Mutating a nanobody against a DOT1 domain-containing protein

The starting design is a 116-residue nanobody that sits against a DOT1 domain-containing protein from Saprolegniaceae, using all three CDR loops and part of its framework. All structures and binding effects described here come from computation, and none has been measured at the bench.

Target sequence: MDFHPARLYRNSAPEATVAERLRAAFLEGDYEHLQTLLDEATATTTLCCVNPTSALLALVVDALRDLPRPGTVLSIGSGSGLLEFLLDARLGDDGLDVHGVDIAPINAFAPFFDVVQEDLRPSLQGVTVLLAVYLRRPSLLLTYLNWFPHVHKLVLIGPKNEDPIADATTAAGVGAWGALEVRVMNHTALAPWDMLQVWARHTT

Starting nanobody: EVQLVESGGGLVQAGGSLRLSCAASGSLSSFKRVGWYRQAPGKQRVVVASINTRGIELYSNSVKGRFTISRDNAKNTVYLQMNSLKPEDTAVYYCWLLSRSKKIYWGQGTQVTVSS

Predicted starting complex, target first:
């Protein structure tokens, strides 16, 4: 499930949109330029529901610091693959790789997603992190936690008013699985309406 | 600087098969991800398949089940086996590599033409 903004920034202008410039920078093989464009952007694009700036990626990477290696970060609802590409690039040789899944990816351009069926477990091993950005179906959290029993952390990014954990069934299930470790709100790396949550699996 | 050389393109009848190769001038094991893109006339370059250092394969929906990506680290070569080819697969195919230093490298491309 992909989050697509309602409209493009400059649909009638002769100038390339931010999304078009990002795609061009990616195709030119210029990661530094791509990241610079994102760090300077003032609004989200049709390629990602969040702005994957260096600052946002640093918050996500910090959440992953103490996890066992090797492992896979599984991103639910990956969409275009932009966030997953940037996160994977930032992780480098860390021992974590990034894999995205979506049932209907939109604006796909980076090779970090797989098209999956809603009712069928993705064929992956070594999943240690679930990442969900702007997840619209809270029940998917419980489904994926059940499918991937070696997940140690759940990272959620999305609007404060659409928190999947606010759903009572999902809150109970995630609370039985783990505890809130970190909540980030009103941070310059996030839009004013977004929050980032890290939930960690119970150890004792 | 890494150089990429694609080969194996050509003209083939619908339903046929081709195998593309991409030879890298550096050690393939030092790349985080390797893959293939294609560009049909008048269209954007789009992802076809990729494989990471752990052997995890990703495929675009239009080729899943028909194409297989693989790599041979000893030969520093990435392969794309293309079966059950369709006229819609006609494009220039580009090898693509992401280095561990966050550099992206592209090959020059190889033409695949599928006649009906």

Numbering is sequential along each chain and follows no antibody scheme. In CDR1, binder K32 forms a salt bridge with target D88, and binder R33 rests on target F112. In CDR2, binder N52 and R54 engage target D97, while binder S50 and L58 lie along the target stretch from P111 to D114. CDR3 residues W96, L98 and I104 cover a hydrophobic patch around target F26 and F85, and framework residues R45 and W106 meet target L27.

A script chooses the mutations. Each candidate is built on and compared with the reference, the best design so far, which is initially the starting design.

The first candidate changes R to M at position 33, R to Y at 54 and E to R at 57. It is predicted to be deleterious. Binder R54 had a salt bridge with target D97 and hydrogen bonds to target G71 and T72. Tyrosine lies against target P70 and D97 and bonds to the G95 backbone, but has no charge to pair with the aspartate, which may be the cost. Binder M33 touches target P111 instead of F112, and position 57 stays peripheral.

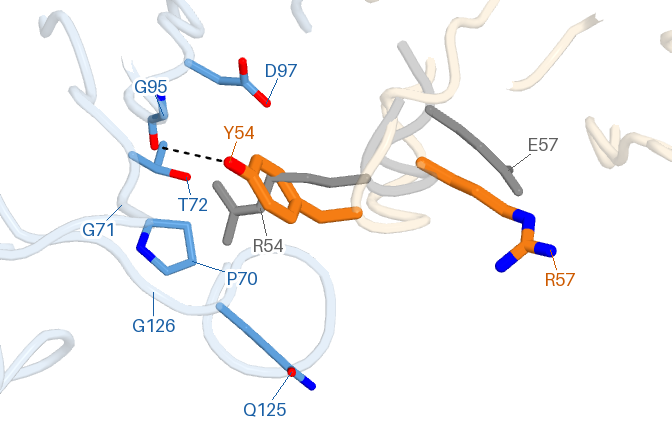
R to Y at 54 and E to R at 57 near target G71, T72 and D97, with old side chains gray, new ones orange and target residues blue. Here and below, any dashes link polar atoms that lie close in one sampled model; the discussion ignores those that don't recur across predictions.

Changing R to F at position 33, S to P at 50 and R to K at 54 is also predicted to be deleterious. The candidate has no reliable placement, so its contacts cannot be read. Lysine keeps the charge at 54 but lacks arginine's broad hydrogen-bonding group, and proline removes the hydroxyl with which binder S50 bonded to the target P111 backbone.

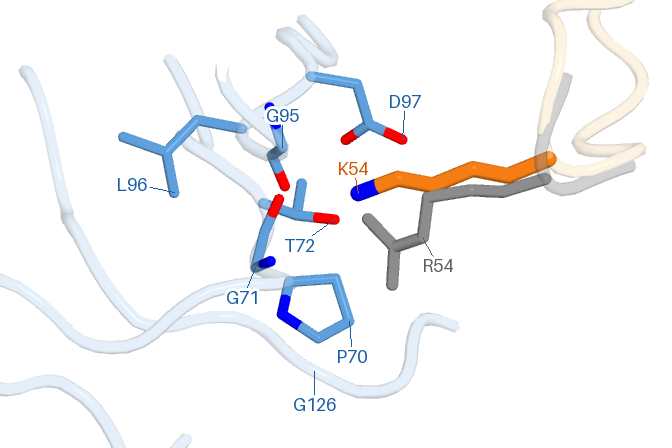
R to K at 54, laid onto the reference pose, near target G71, T72 and D97.

Next come N to L at position 52, R to E at 54 and R to Q at 100. The predicted effect is strongly deleterious, and the binding mode is uncertain. Binder N52 and R54 both bonded to target D97, and binder R100 paired with target D93. None of the replacements can form a salt bridge with an aspartate, and glutamate would probably repel one.

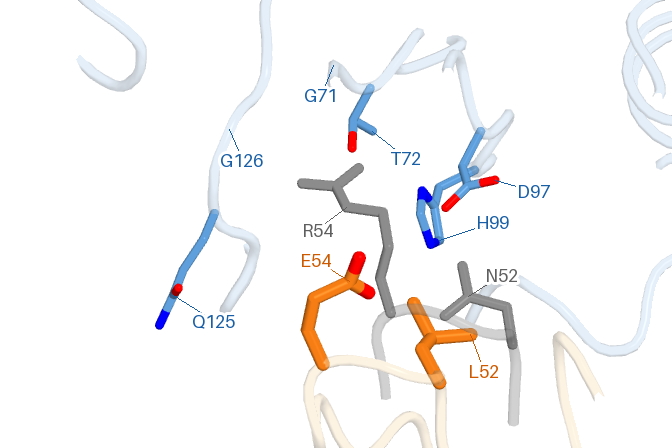
R to E at 54 and N to L at 52 near target D97 and H99.

A candidate with K to E at position 32, R to V at 33 and R to L at 54 is predicted to be strongly deleterious. It finds no dependable pose. It gives up the charged partners of target D88 and D97 and brings a carboxylate to an already acidic surface, a plausible source of the loss.

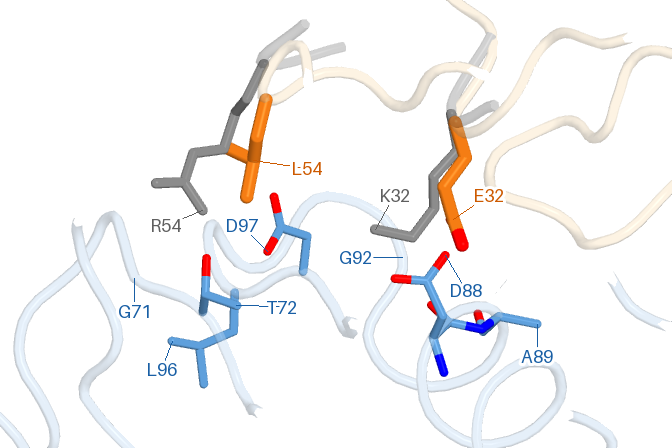
R to L at 54 and K to E at 32, laid onto the reference pose, near target D88, G92 and D97.

K to R at position 32 with I to S at 56 is predicted to be neutral. Like the lysine, binder R32 pairs with target D88 and bonds to the G92 backbone, and it also reaches the L96 backbone. Binder S56 turns a glancing contact into a hydrogen bond with target H99. Either long, positive side chain appears to suit position 32, but the reference is unchanged.

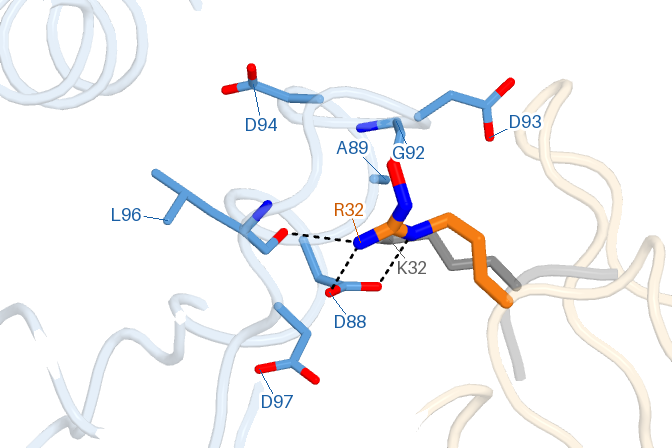
K to R at 32 near target D88, G92 and L96.

The combination of R to G at position 54, L to Q at 98 and I to T at 104 is predicted to be highly deleterious. No pose can be trusted. Binder L98 and I104 both covered target F85, and polar replacements probably suit that ring poorly. Glycine also removes the whole side chain that engaged target D97.

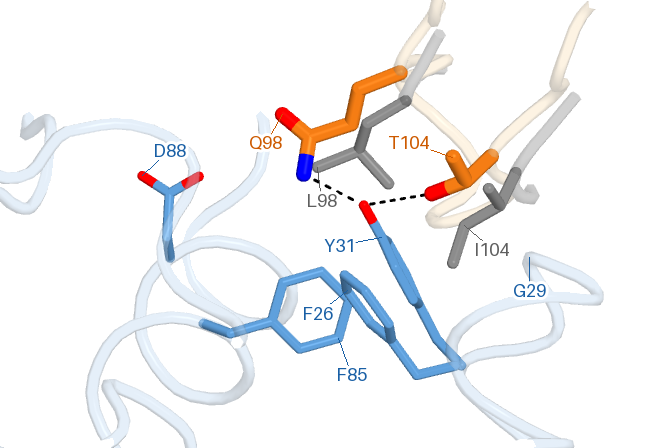
I to T at 104 and L to Q at 98 near target F26, G29 and F85.

Another candidate changes L to S at position 58, R to T at 100 and K to Q at 102. It is predicted to be beneficial. Binder L58 spread across target H99 and F112 to D114, whereas the smaller serine keeps F112 and hydrogen-bonds to the F113 backbone. Binder T100 gives up the salt bridge with target D93 but fits against G92 and D93. Binder Q102 retains target Y31 and A89 and adds R90, which may prefer a neutral neighbour to a lysine. Elsewhere, binder R33 gains a salt bridge with target D88. The credit cannot be divided, and all three mutations enter the reference.

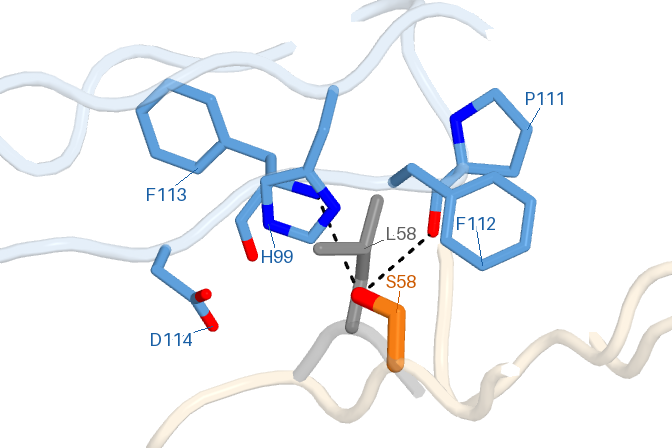
L to S at 58 near target F112 and F113.

R to N at position 54, S to L at 58 and I to V at 104 together are predicted to be strongly deleterious. Binder N54 loses touch with the target, presumably being too short to reach D97 as arginine did. The restored leucine meets target H99 and F112 without the bond to F113. Binder V104 stays with target G29 and F85, gaining a backbone bond to G29, but loses Y31.

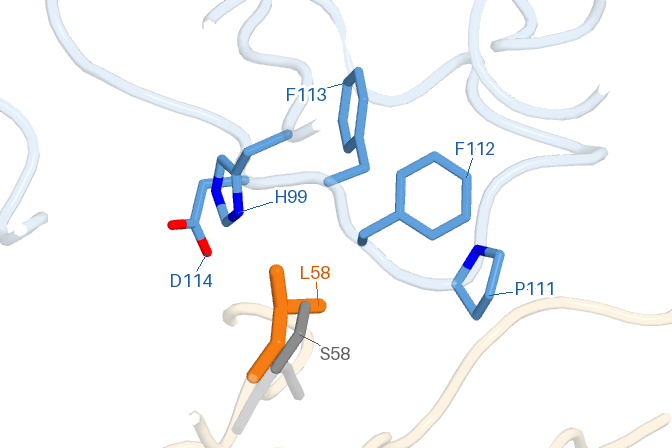
S to L at 58 near target H99, F112 and F113.

With K to I at position 32, N to M at 52 and I to V at 56, the prediction is deleterious. Binder K32 paired with target D88 and D97 and bonded to the backbone of D88, G92 and L96. Isoleucine merely touches G92. Binder M52 lies against target D97 without asparagine's hydrogen bond, and binder V56 makes no lasting contact. Hydrophobic groups seem to leave this polar site unsatisfied.

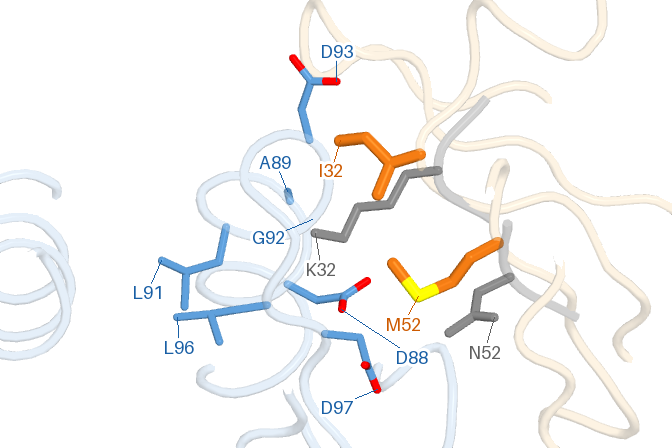
K to I at 32 and N to M at 52 near target D88, G92 and D97.

Mutating R to P at position 33 and L to K at 98 is predicted to be severely deleterious. Binder P33 keeps target F112 but loses the salt bridge with D88 and a bond to the V98 backbone. Binder K98 leaves target A89 to pair with D88, while binder K32 loses backbone bonds to target D88 and L96. The new salt bridge apparently cannot make up for the disruption around it.

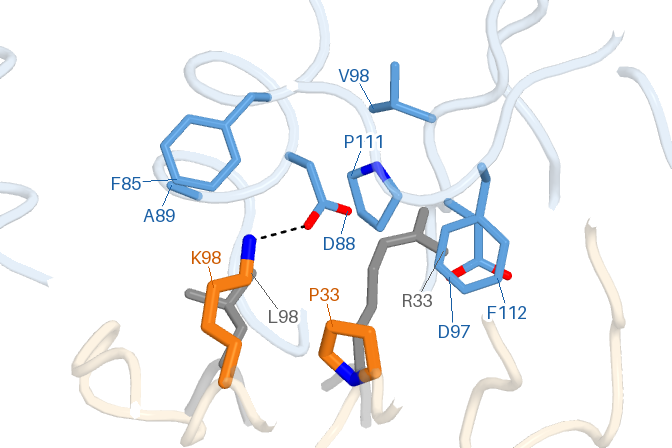
R to P at 33 and L to K at 98 near target D88, A89 and F112.

I to V at position 51 with T to S at 53 is predicted to be beneficial. Binder I51 only grazed target F112, binder T53 had no consistent contact, and neither replacement engages the target. Binder K32 and R33 even lose some contact with target D88. The contacts do not explain the gain. Both mutations are carried forward.

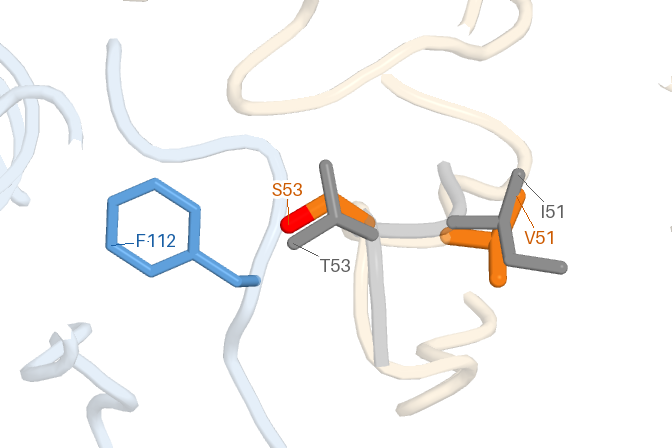
I to V at 51 and T to S at 53, shown with target F112.

The next candidate carries E to N at position 57, W to Y at 96 and L to Y at 98. The prediction is strongly deleterious. Binder Y96 meets target P111 as tryptophan did, binder Y98 keeps target A89 and adds a bond to its backbone, and position 57 remains marginal. Binder Y37 loses target P111 and binder T100 loses target G92, but other contacts appear, so the size of the drop is not well explained.

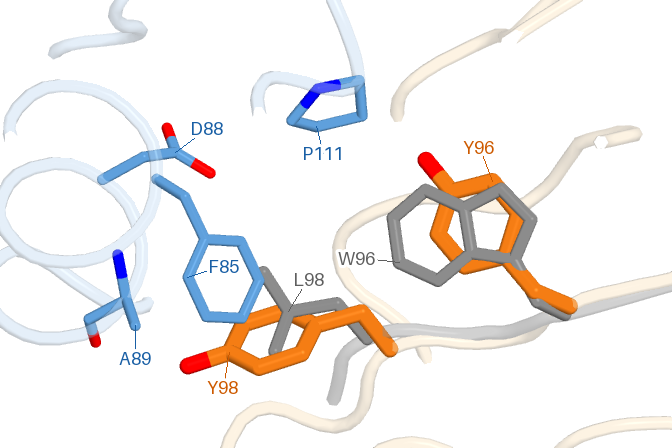
L to Y at 98 and W to Y at 96 near target F85, A89 and P111.

S to T at position 50, R to T at 54 and W to E at 96 are jointly predicted to be highly deleterious. The nanobody's placement becomes uncertain. Binder S50 and W96 both met target P111, and glutamate would put a charge against that nonpolar ring. Threonine at 54 cannot replace the salt bridge with target D97.

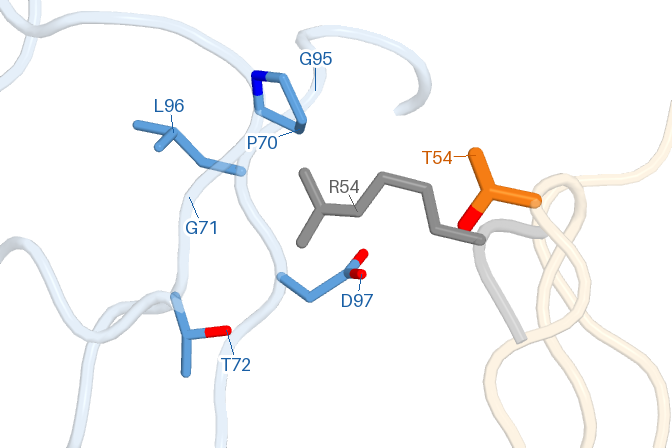
R to T at 54 near target G71, T72 and D97.

Changing R to Y at position 33, S to V at 50 and I to L at 56 is predicted to be beneficial. Binder Y33 trades the salt bridge with target D88 for a hydrogen bond while resting against D88, P111 and F112. Binder V50 gives up serine's bond to the target P111 backbone but touches both P111 and F112. Binder L56 also settles against target F112. The closer hydrophobic cover probably outweighs the contacts that binder Y37 and V47 lose around target P111. Phenylalanine at 33 lacked the hydroxyl for D88, though it came with different companions. All three mutations join the reference.

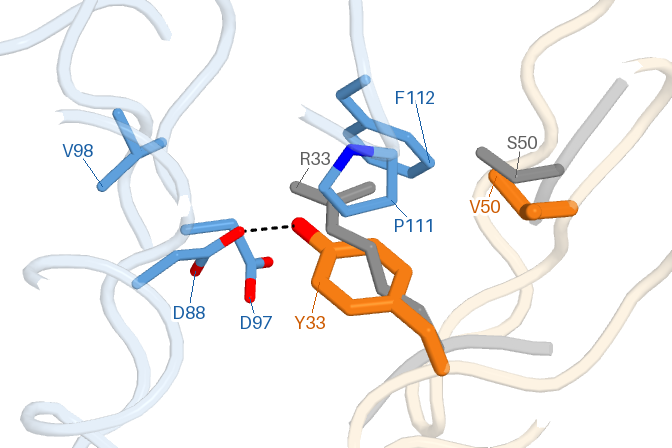
R to Y at 33 and S to V at 50 near target D88, P111 and F112.

For K to T at position 32 with S to T at 58, the predicted effect is strongly deleterious. No credible pose emerges. Threonine at 32 is uncharged and probably too short for lysine's bonds to target D88, G92 and L96. At 58, an extra methyl group could crowd target F112.

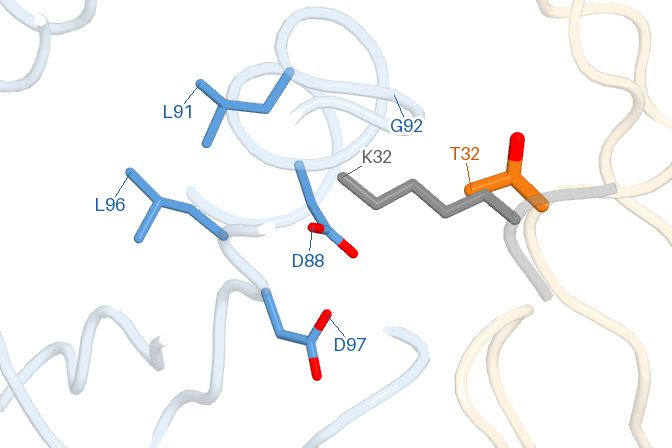
K to T at 32 near target D88, G92 and L96.

V to F at position 50 with S to G at 58 is predicted to be markedly deleterious. Binder F50 touches the same target P111 and F112 as valine, so its bulk gains no new partner, and binder G58 only brushes F112. Farther away, binder T100 loses target G92, and binder Q102 loses target R90 and its bond to Y31. The larger ring may be shifting the nanobody.

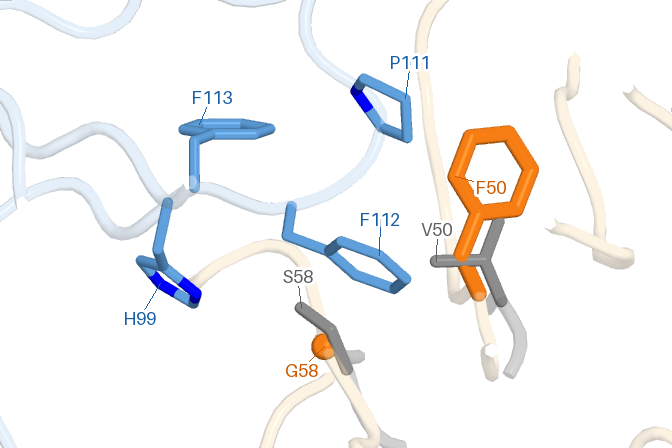
V to F at 50 and S to G at 58 near target P111 and F112.

L to I at position 98, T to W at 100 and I to D at 104 make a candidate predicted to be strongly deleterious. Its pose is unreliable. Aspartate would place a charge where binder I104 covered target G29, Y31 and F85. Tryptophan may be too large for threonine's place beside target G92 and D93, and isoleucine may fit target F85 and A89 less well than leucine.

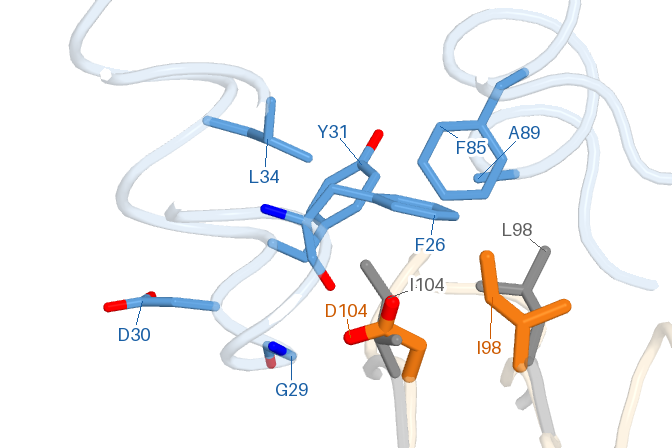
I to D at 104 and L to I at 98, laid onto the reference pose, near target G29, Y31, F85 and A89.

The best design overall is the reference carrying Y33, V50, V51, S53, L56, S58, T100 and Q102. It is predicted to bind far better than the starting design, and its modelled interface is confident.

Final nanobody: EVQLVESGGGLVQAGGSLRLSCAASGSLSSFKYVGWYRQAPGKQRVVVAVVNSRGLESYSNSVKGRFTISRDNAKNTVYLQMNSLKPEDTAVYYCWLLSTSQKIYWGQGTQVTVSS

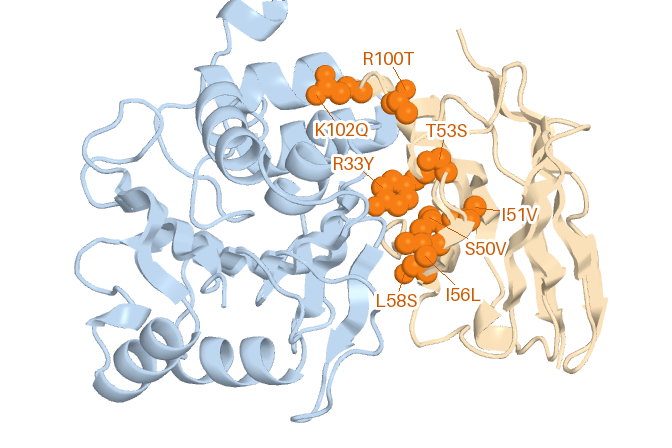
The whole final complex, with the target pale blue, the binder pale orange and side chains that differ from the start as orange spheres.

Every candidate combines mutations, so preferences at single positions are inferences. At target D88 and D97, the predictions favor long, positive side chains: lysine or arginine at binder 32 and arginine at 54, supported by asparagine at 52. Every candidate that replaces binder R54 fares worse, even with lysine. Around target P111 and F112, they favor tyrosine at binder 33, which also bonds to D88, with valine at 50, leucine at 56 and serine at 58. Over target F26 and F85, they favor keeping binder W96, L98 and I104, with framework Y37, R45 and W106 covering target F26 and L27. Neutral, polar T100 and Q102 suit the edge near target R90 and D93.

The predictions disfavor acidic or uncharged residues at binder 32 and 54, polar or charged groups on the F26 and F85 patch, proline at 33 or 50, and large rings at 50 or 100.